The target is a STAS domain-containing protein from a Xanthomonadales bacterium, possibly just one domain of the full protein. The binder, a nanobody, was modelled against a site near its C-terminus made up of a short strand, a helix and the loops around them. Every structure and outcome here is a computed prediction, untested by experiment.

Target sequence: MTPMLIDRRADGTTVLILIGRLDAETCTELERQLDQVLADRPKAVAFDLKRVEYISSAGVRLILKARNYMAKLGRRVVAANASAQVKRVFAAVQNLAVDQLFDNDAELDAYLALLQQDDGDATIQPG

Starting nanobody: DVQLVESGGGLVQPGGSLRLSCAASESIAGILFLAWYRQGPGEQRELVAVIKSGGNTVYADSVKGRFTISRDNAKNMVYLLMSNLRPEDTAVYYCNRMSRGPWGQGTQVTVSS

Predicted starting complex, target first:
Amino acid sequence: MTPMLIDRRADGTTVLILIGRLDAETCTELERQLDQVLADRPKAVAFDLKRVEYISSAGVRLILKARNYMAKLGRRVVAANASAQVKRVFAAVQNLAVDQLFDNDAELDAYLALLQQDDGDATIQPG
Amino acid sequence: DVQLVESGGGLVQPGGSLRLSCAASESIAGILFLAWYRQGPGEQRELVAVIKSGGNTVYADSVKGRFTISRDNAKNMVYLLMSNLRPEDTAVYYCNRMSRGPWGQGTQVTVSS
């Protein structure tokens, strides 16, 4: 069983807590769970990578799938808490798998708190 | 790349006030989040305040009620008004985008008797 914890917040943000390895062996079930989350059309998706031990190209493709889907809705996908090794994998794809990659919970929390506020940002495109 | 240059730091007594400025080389109007960070001696760089393009803000708990971030898109400036300063606020302060960009040299704030 592939560990993904799903936190659907009242403001419409869905936080996906990924645990362990994101590789070809685990990503089939993770993709099924992700597809169910995306079908809910969340207002934003945040991947919490604090407990991710390893990510392969299959894992990066999974996250990029979420970003591509959400981009068609004009909505953002972000990630936080990646280890140095995971950050290097993201850097190898020029950080294009997510709209933003945050170092810690404080940055992620500030971003999420501001993202859902209505302040007239309709002219700013998701990355 | 947008270059961000920090200024306005200095030596101030506890309880004092200081305003930091961040001048951008290009328009900041399209930048969704701008932020101030600080790094104290021997510490990791930490987020201090964030401002969204529409003006909404979030602050670290340690500075809430004492610091005010603002942005002036017409002048391509970001500001940090610091009041009731404490020795713990001593740090190099950096302005940057939340989506990452090159770090400037920062501006030193020292709160000391």
């Amino acid at each position: 069983m592939t560990p993904m914890l799903i936190d659907r917040r009242a403001d419409g943000t869905t936080v996906l807590i990924l645990i362990g390895r994101l590789d070809a062996e685990t990503c089939t079930e993770l993709e099924r769970q992700l597809d169910q989350v995306l079908a809910d059309r969340p207002k934003a998706v945040a991947f919490d990578l604090k407990r991710v031990e390893y990510i392969s190209s299959a894992g990066v493709r999974l996250i990029l799938k979420a970003r591509n889907y959400m981009a068609k809705l004009g909505r953002r996908v972000v990630a936080a808490n990646a280890s140095a090794q995971v950050k290097r994998v993201f850097a190898a794809v020029q950080n294009l798998a997510v709209d933003q990659l945050f170092d810690n919970d404080a940055e992620l929390d500030a971003y999420l708190a501001l993202l859902q506020q209505d302040d007239g940002d309709a002219t700013i495109q998701p990355g | 790349d947008v270059q961000l240059v920090e200024s306005g730091g200095g030596l101030v007594q506890p309880g004092g006030s200081l305003r930091l400025s961040c001048a951008a080389s290009e328009s900041i109007a399209g930048i969704l989040f701008l932020a101030w960070y600080r790094q104290g001696p021997g510490e990791q760089r930490e987020l201090v305040a964030v401002i969204k393009s529409g003006g909404n803000t979030v602050y670290a708990d340690s500075v809430k009620g004492r610091f005010t971030i603002s942005r002036d898109n017409a002048k391509n400036m970001v500001y940090l008004l610091m009041s009731n300063l404490r020795p713990e606020d001593t740090a190099v302060y950096y302005c940057n985008r939340m989506s990452r960009g090159p770090w400037g040299q920062g501006t030193q704030v020292t709160v000391s008797s």

Residues are numbered sequentially along each chain, without an antibody numbering scheme. At the start, binder F33 (CDR1), V50 and V58 (CDR2) lay against target L114, while framework Y37 and L47 met target E107. Each mutant was made from and compared with the reference, the best design up to that point. Mutations always refer to the binder.

## Mutant 1

With S53->Y, N56->I and M98->L, the nanobody was predicted to bind better, and this mutant became the reference.

In CDR2, Y53 traded serine's hydrogen bond to target D121 for packing against D121 and I124. I56 gave up a hydrogen bond to target Q117 but reached L114, a natural partner for a nonpolar side chain. In CDR3, L98 kept methionine's contacts with target F102, E107 and Y111 and added a backbone hydrogen bond to Q100. Better nonpolar packing may have helped, though no mutation was tested alone.

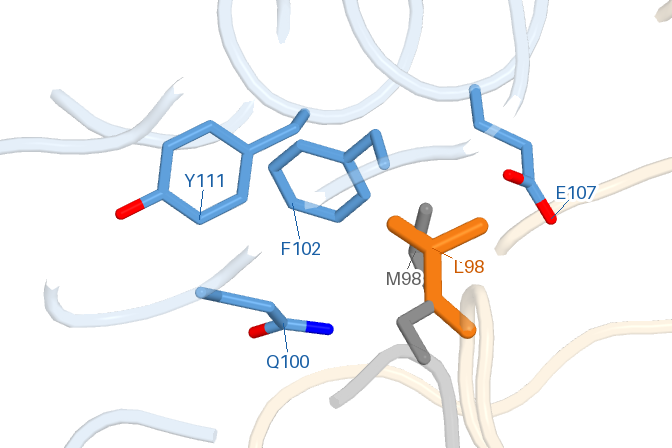
M98->L beside target Q100, F102, E107 and Y111, with the old side chain gray, the new one orange and target residues blue. These views use one predicted model apiece and draw its polar contacts as dashes; the text counts only contacts that most of the models share.

## Mutant 2

Between the reference and the V50->F, Y53->K, R100->L mutant, the reference was by far the better predicted binder.

The mutant had no reliable placement on the target, so its contacts are unknown. Binder V50 had rested on target L114, where phenylalanine may have been too bulky. Binder R100, in CDR3, had only grazed the target.

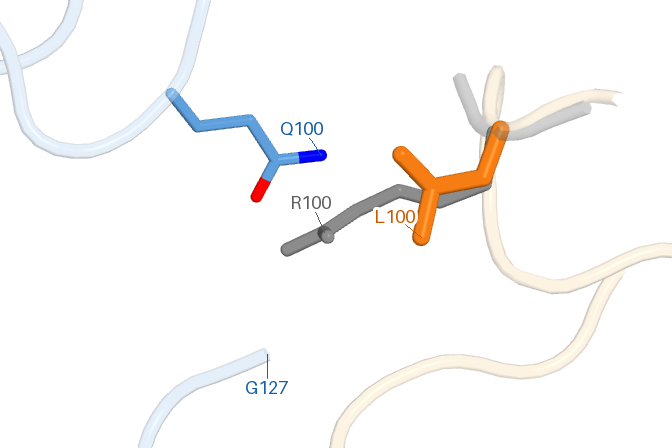
R100->L, laid onto the reference pose, near target Q100 and G127.

## Mutant 3

According to the model, L32->M, L34->M and S99->N probably enhanced recognition greatly, making this the new reference.

Binder S99 had hydrogen-bonded to target E107 and the backbone of L101. N99 instead bonded to both D103 and E107, acids well suited to its amide NH2. In CDR1, M32 left target I124 and only brushed R76 and L115, while position 34 made no lasting contact before or after. Binder F33 gained target L115, binder R97 gained a backbone hydrogen bond to target Q100, and binder Y53 moved from target D121 and I124 to D119. N99 is a plausible contributor, but the methionines may have acted indirectly.

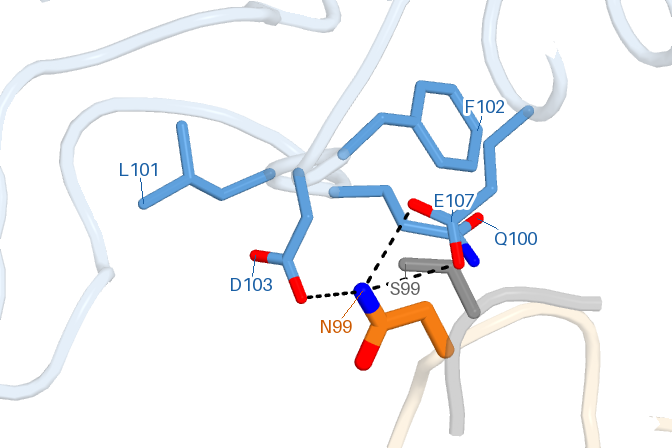
S99->N among target L101, F102, D103 and E107.

## Mutant 4

For K52->F, G54->L and I56->Y, the prediction was much weaker binding.

No convincing pose emerged. Binder K52 had hydrogen-bonded to the backbone of target L114, L115 and Q117, at the end of the helix. Lysine's amino group suits exposed carbonyls there, whereas a phenylalanine side chain cannot donate such bonds. Its CDR2 neighbours at 54 and 56 also grew, possibly crowding the loop.

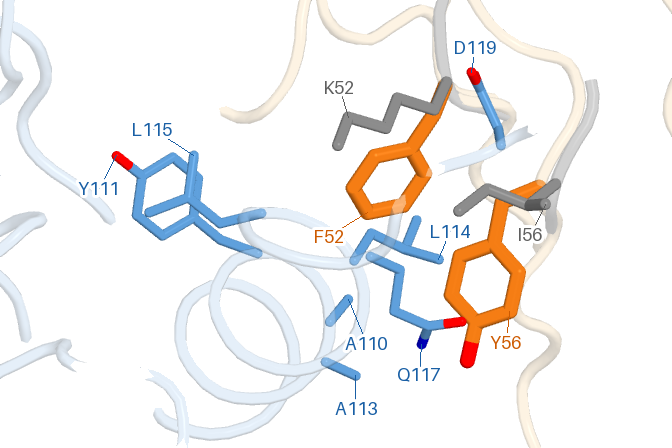
I56->Y and K52->F, laid onto the reference pose, near target L114, L115, Q117 and D119.

## Mutant 5

Set against the F33->W, Y53->R, G55->L mutant, the reference was expected to bind far better.

The model could not settle on a complex. Binder F33 had fitted against target Y111, L114 and L115, and tryptophan may have been the wrong shape for this hydrophobic patch. Arginine at 53 might seem to suit the nearby target D119, but any benefit was hidden in this combination.

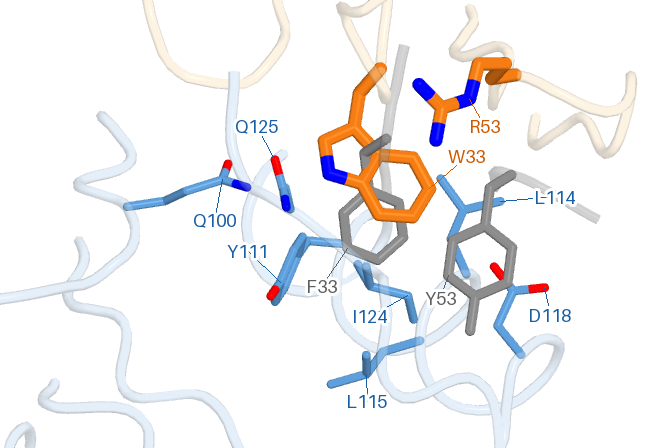
F33->W and Y53->R with target Y111, L114, L115 and D118.

## Mutant 6

The model indicated that F33->P, Y53->Q and I56->L probably impaired recognition severely.

Again the pose was uncertain. Proline removed binder F33's aromatic ring and may have distorted CDR1. Binder positions 53 and 56 had both touched target D119, but their share of the loss cannot be separated.

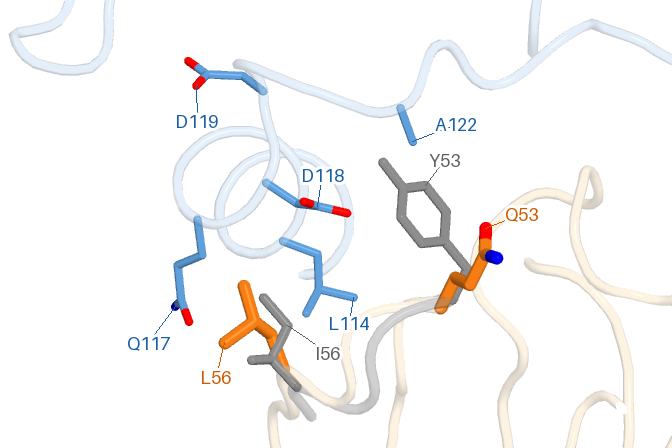
I56->L and Y53->Q near target L114, Q117 and D119.

## Mutant 7

With L98->G, N99->V and R100->P, predicted binding fell steeply.

The mutant lacked a dependable pose. Glycine removed the side chain that had lain on target F102 and Y111, and valine could not reproduce binder N99's bonds to target D103 and E107. Adding glycine and proline may also have reshaped CDR3.

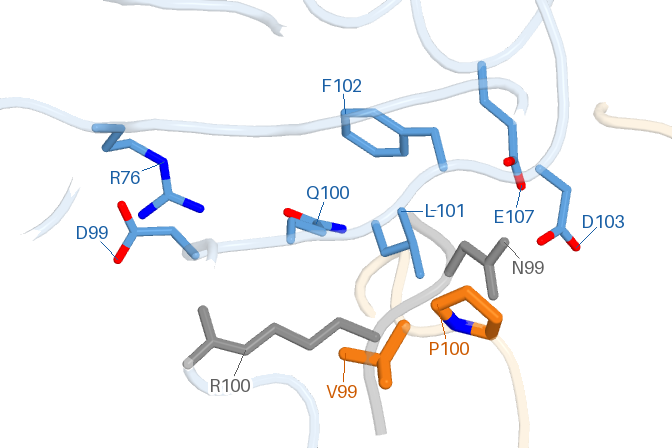
N99->V and R100->P, laid onto the reference pose, near target Q100, D103 and E107.

## Mutant 8

Of the reference and the F33->I, G54->F, T57->V mutant, the reference was the much stronger predicted binder.

No binding mode stood out. Isoleucine kept binder position 33 hydrophobic, but perhaps could not cover target Y111, L114 and L115 as a flat ring did. Binder G54 had made a backbone hydrogen bond to target D119, while T57 had hardly met the target.

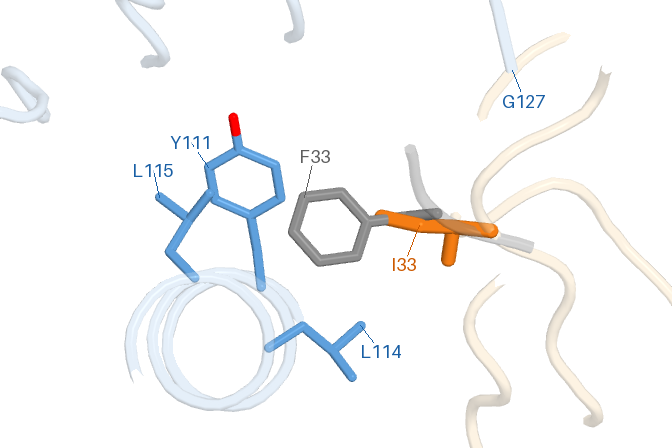
F33->I beside target Y111, L114 and L115.

## Mutant 9

In the model, T57->K, V58->L and N99->I probably did serious harm to recognition.

The nanobody could not be placed with confidence. Isoleucine at 99 offered no hydrogen bond donor in its side chain for target D103 and E107. Binder V58 had nestled against target A110 and L114, where the longer leucine may not have fitted.

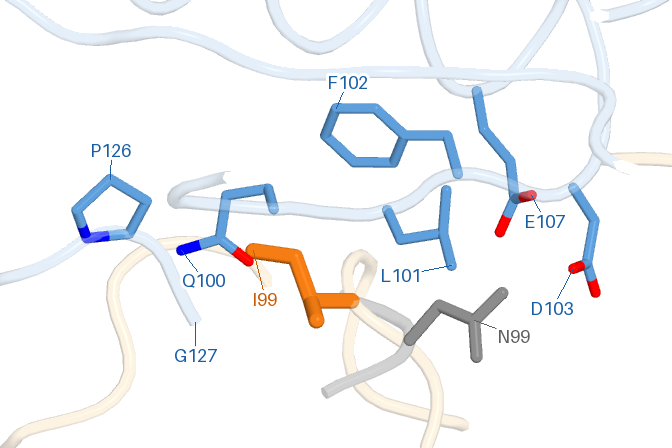
N99->I near target F102, D103 and E107.

## Mutant 10

The K52->T, G55->H, R100->Y mutant was computed to bind far more weakly.

Its pose was unresolved. Threonine was probably too short to reach the target backbone as binder K52 had. Binder G55 had only skimmed target D119, so old contacts say little about the histidine.

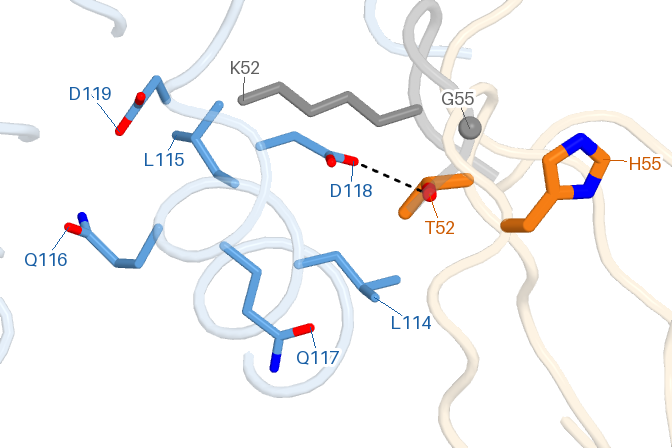
K52->T and G55->H beside target L114, L115, Q117 and D119.

## Mutant 11

Compared with the K52->N, I56->N, N99->S mutant, the reference was the better predicted binder by a wide margin.

The pose shifted. Binder N52 kept the hydrogen bond to the backbone of target L114 but lost those to L115 and Q117. Binder N56 left target L114 and bonded to D118. Binder S99 returned to target L101, keeping E107 but losing D103, and binder F33 slipped off target L115. All three new residues could hydrogen-bond, so reach and geometry seem to have mattered beyond polarity.

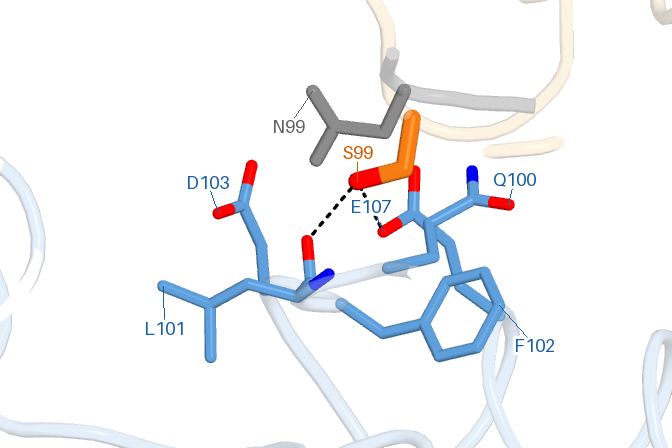
N99->S among target L101, F102, D103 and E107.

## Mutant 12

According to the model, G54->K, T57->S and R100->Q probably left recognition about intact, and the reference stayed in place.

Binder K54 kept the backbone hydrogen bond to target D119 and also packed against it, so this position had room for a long side chain. Binder S57, like threonine, scarcely touched target L114. Glutamine at binder position 100 still lay against target Q100 and removed a positive charge near target R76, with no evident net benefit.

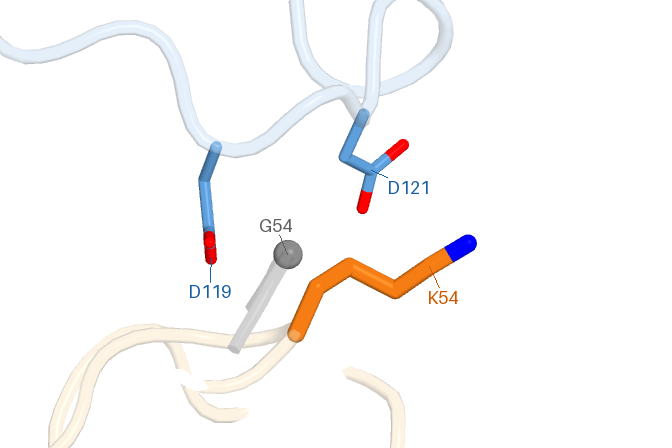
G54->K near target D119 and D121.

## Mutant 13

With Y53->L, G54->D and R100->V, binding was predicted to be much worse.

Binder D54 lost the bond to target D119 and sat near target D118, like charge against like. In the shifted pose, binder L53 only grazed target I124, and binder K52 lost its bonds to target L115 and Q117. Binder V100 still contacted target Q100. Since lysine had been tolerated at 54, repulsion from this acidic loop is a plausible cause.

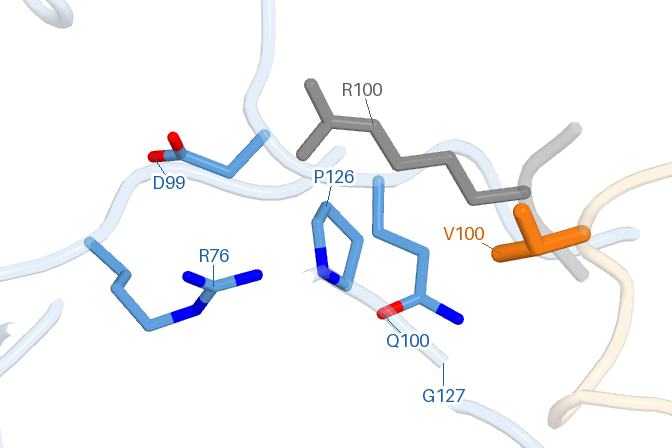
R100->V near target R76, Q100 and G127.

## Mutant 14

Between the reference and the G55->M, R97->K, R100->H mutant, predicted binding heavily favored the reference.

Neither binder M55 nor K97 held a lasting contact. The backbone hydrogen bonds from binder positions 97 and 98 to target Q100 both vanished. Binder H100 bonded to target D103, while binder N99 lost that partner. CDR3 appears to have loosened from the target strand, although the contacts do not reveal which mutation was responsible.

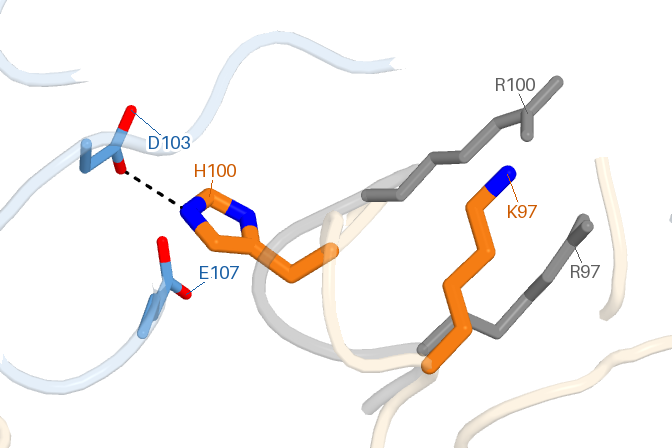
R100->H and R97->K near target D103 and E107, with the old binder laid onto the new pose.

## Mutant 15

The model suggested that V50->L, K52->V and R100->S probably weakened recognition sharply.

No trustworthy pose was found. Valine at 52 could not replace lysine's hydrogen bonds to the target backbone, and leucine at 50 added bulk against target L114.

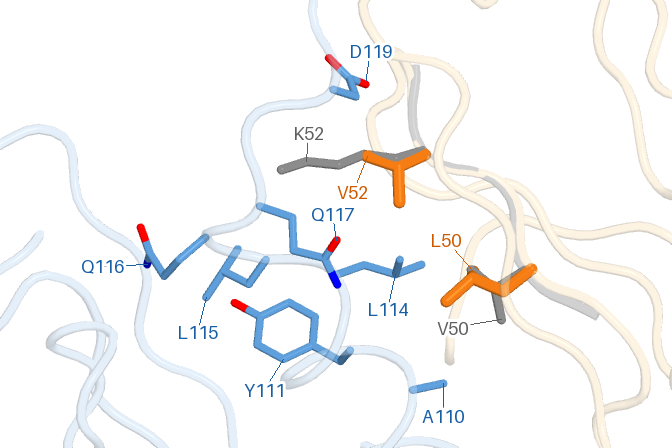
K52->V and V50->L, laid onto the reference pose, near target L114, L115 and Q117.

## Mutant 16

For F33->I, V58->I and L98->A, expected binding was far poorer.

The complex was poorly defined. Binder F33 and L98 had both packed on target Y111, so shrinking them together may have left that ring uncovered. Isoleucine at 58 also added bulk beside target A110 and L114.

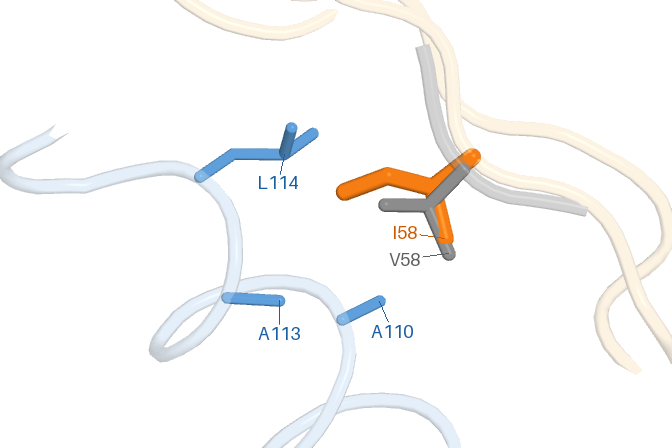
V58->I, laid onto the reference pose, beside target A110, A113 and L114.

## What the target wants

Mutant 3 was the best design overall, carrying L32->M, L34->M, S53->Y, N56->I, M98->L and S99->N. It was predicted to bind far better than the starting nanobody, with moderate confidence in the modelled interface.

Final nanobody: DVQLVESGGGLVQPGGSLRLSCAASESIAGIMFMAWYRQGPGEQRELVAVIKYGGITVYADSVKGRFTISRDNAKNMVYLLMSNLRPEDTAVYYCNRLNRGPWGQGTQVTVSS

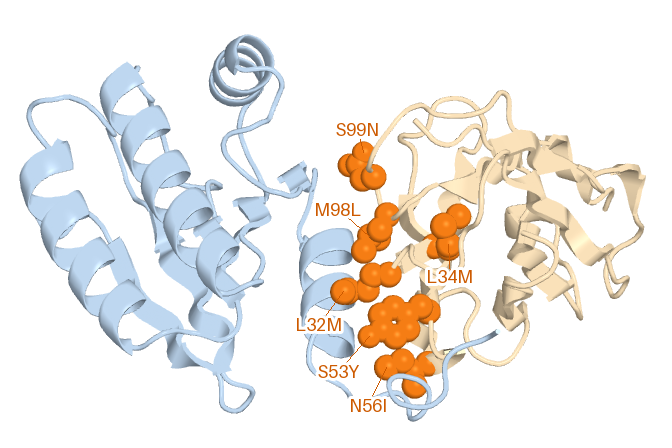
The final complex, with the target pale blue, the binder pale orange and side chains that differ from the start as orange spheres.

Because mutations came in threes, lessons about single positions remain inferences. The predictions favor a close-fitting hydrophobic centre: phenylalanine at binder 33 and leucine at 98 over target Y111, with small valines at 50 and 58 and isoleucine at 56 around target L114.

At the edges, they favor well-placed hydrogen bond donors: lysine at binder 52 for the end of the target helix, and asparagine at 99 for target D103 and E107. The best design also kept framework Y37 on target E107, Y53 on target D119, and the CDR3 backbone bonded to target Q100.

Binder positions 54, 57 and 100 tolerated some change. The predictions argue against replacing binder F33 or K52, enlarging the two valines, shrinking L98, making position 99 nonpolar, or bringing an acid close to target D118 and D119.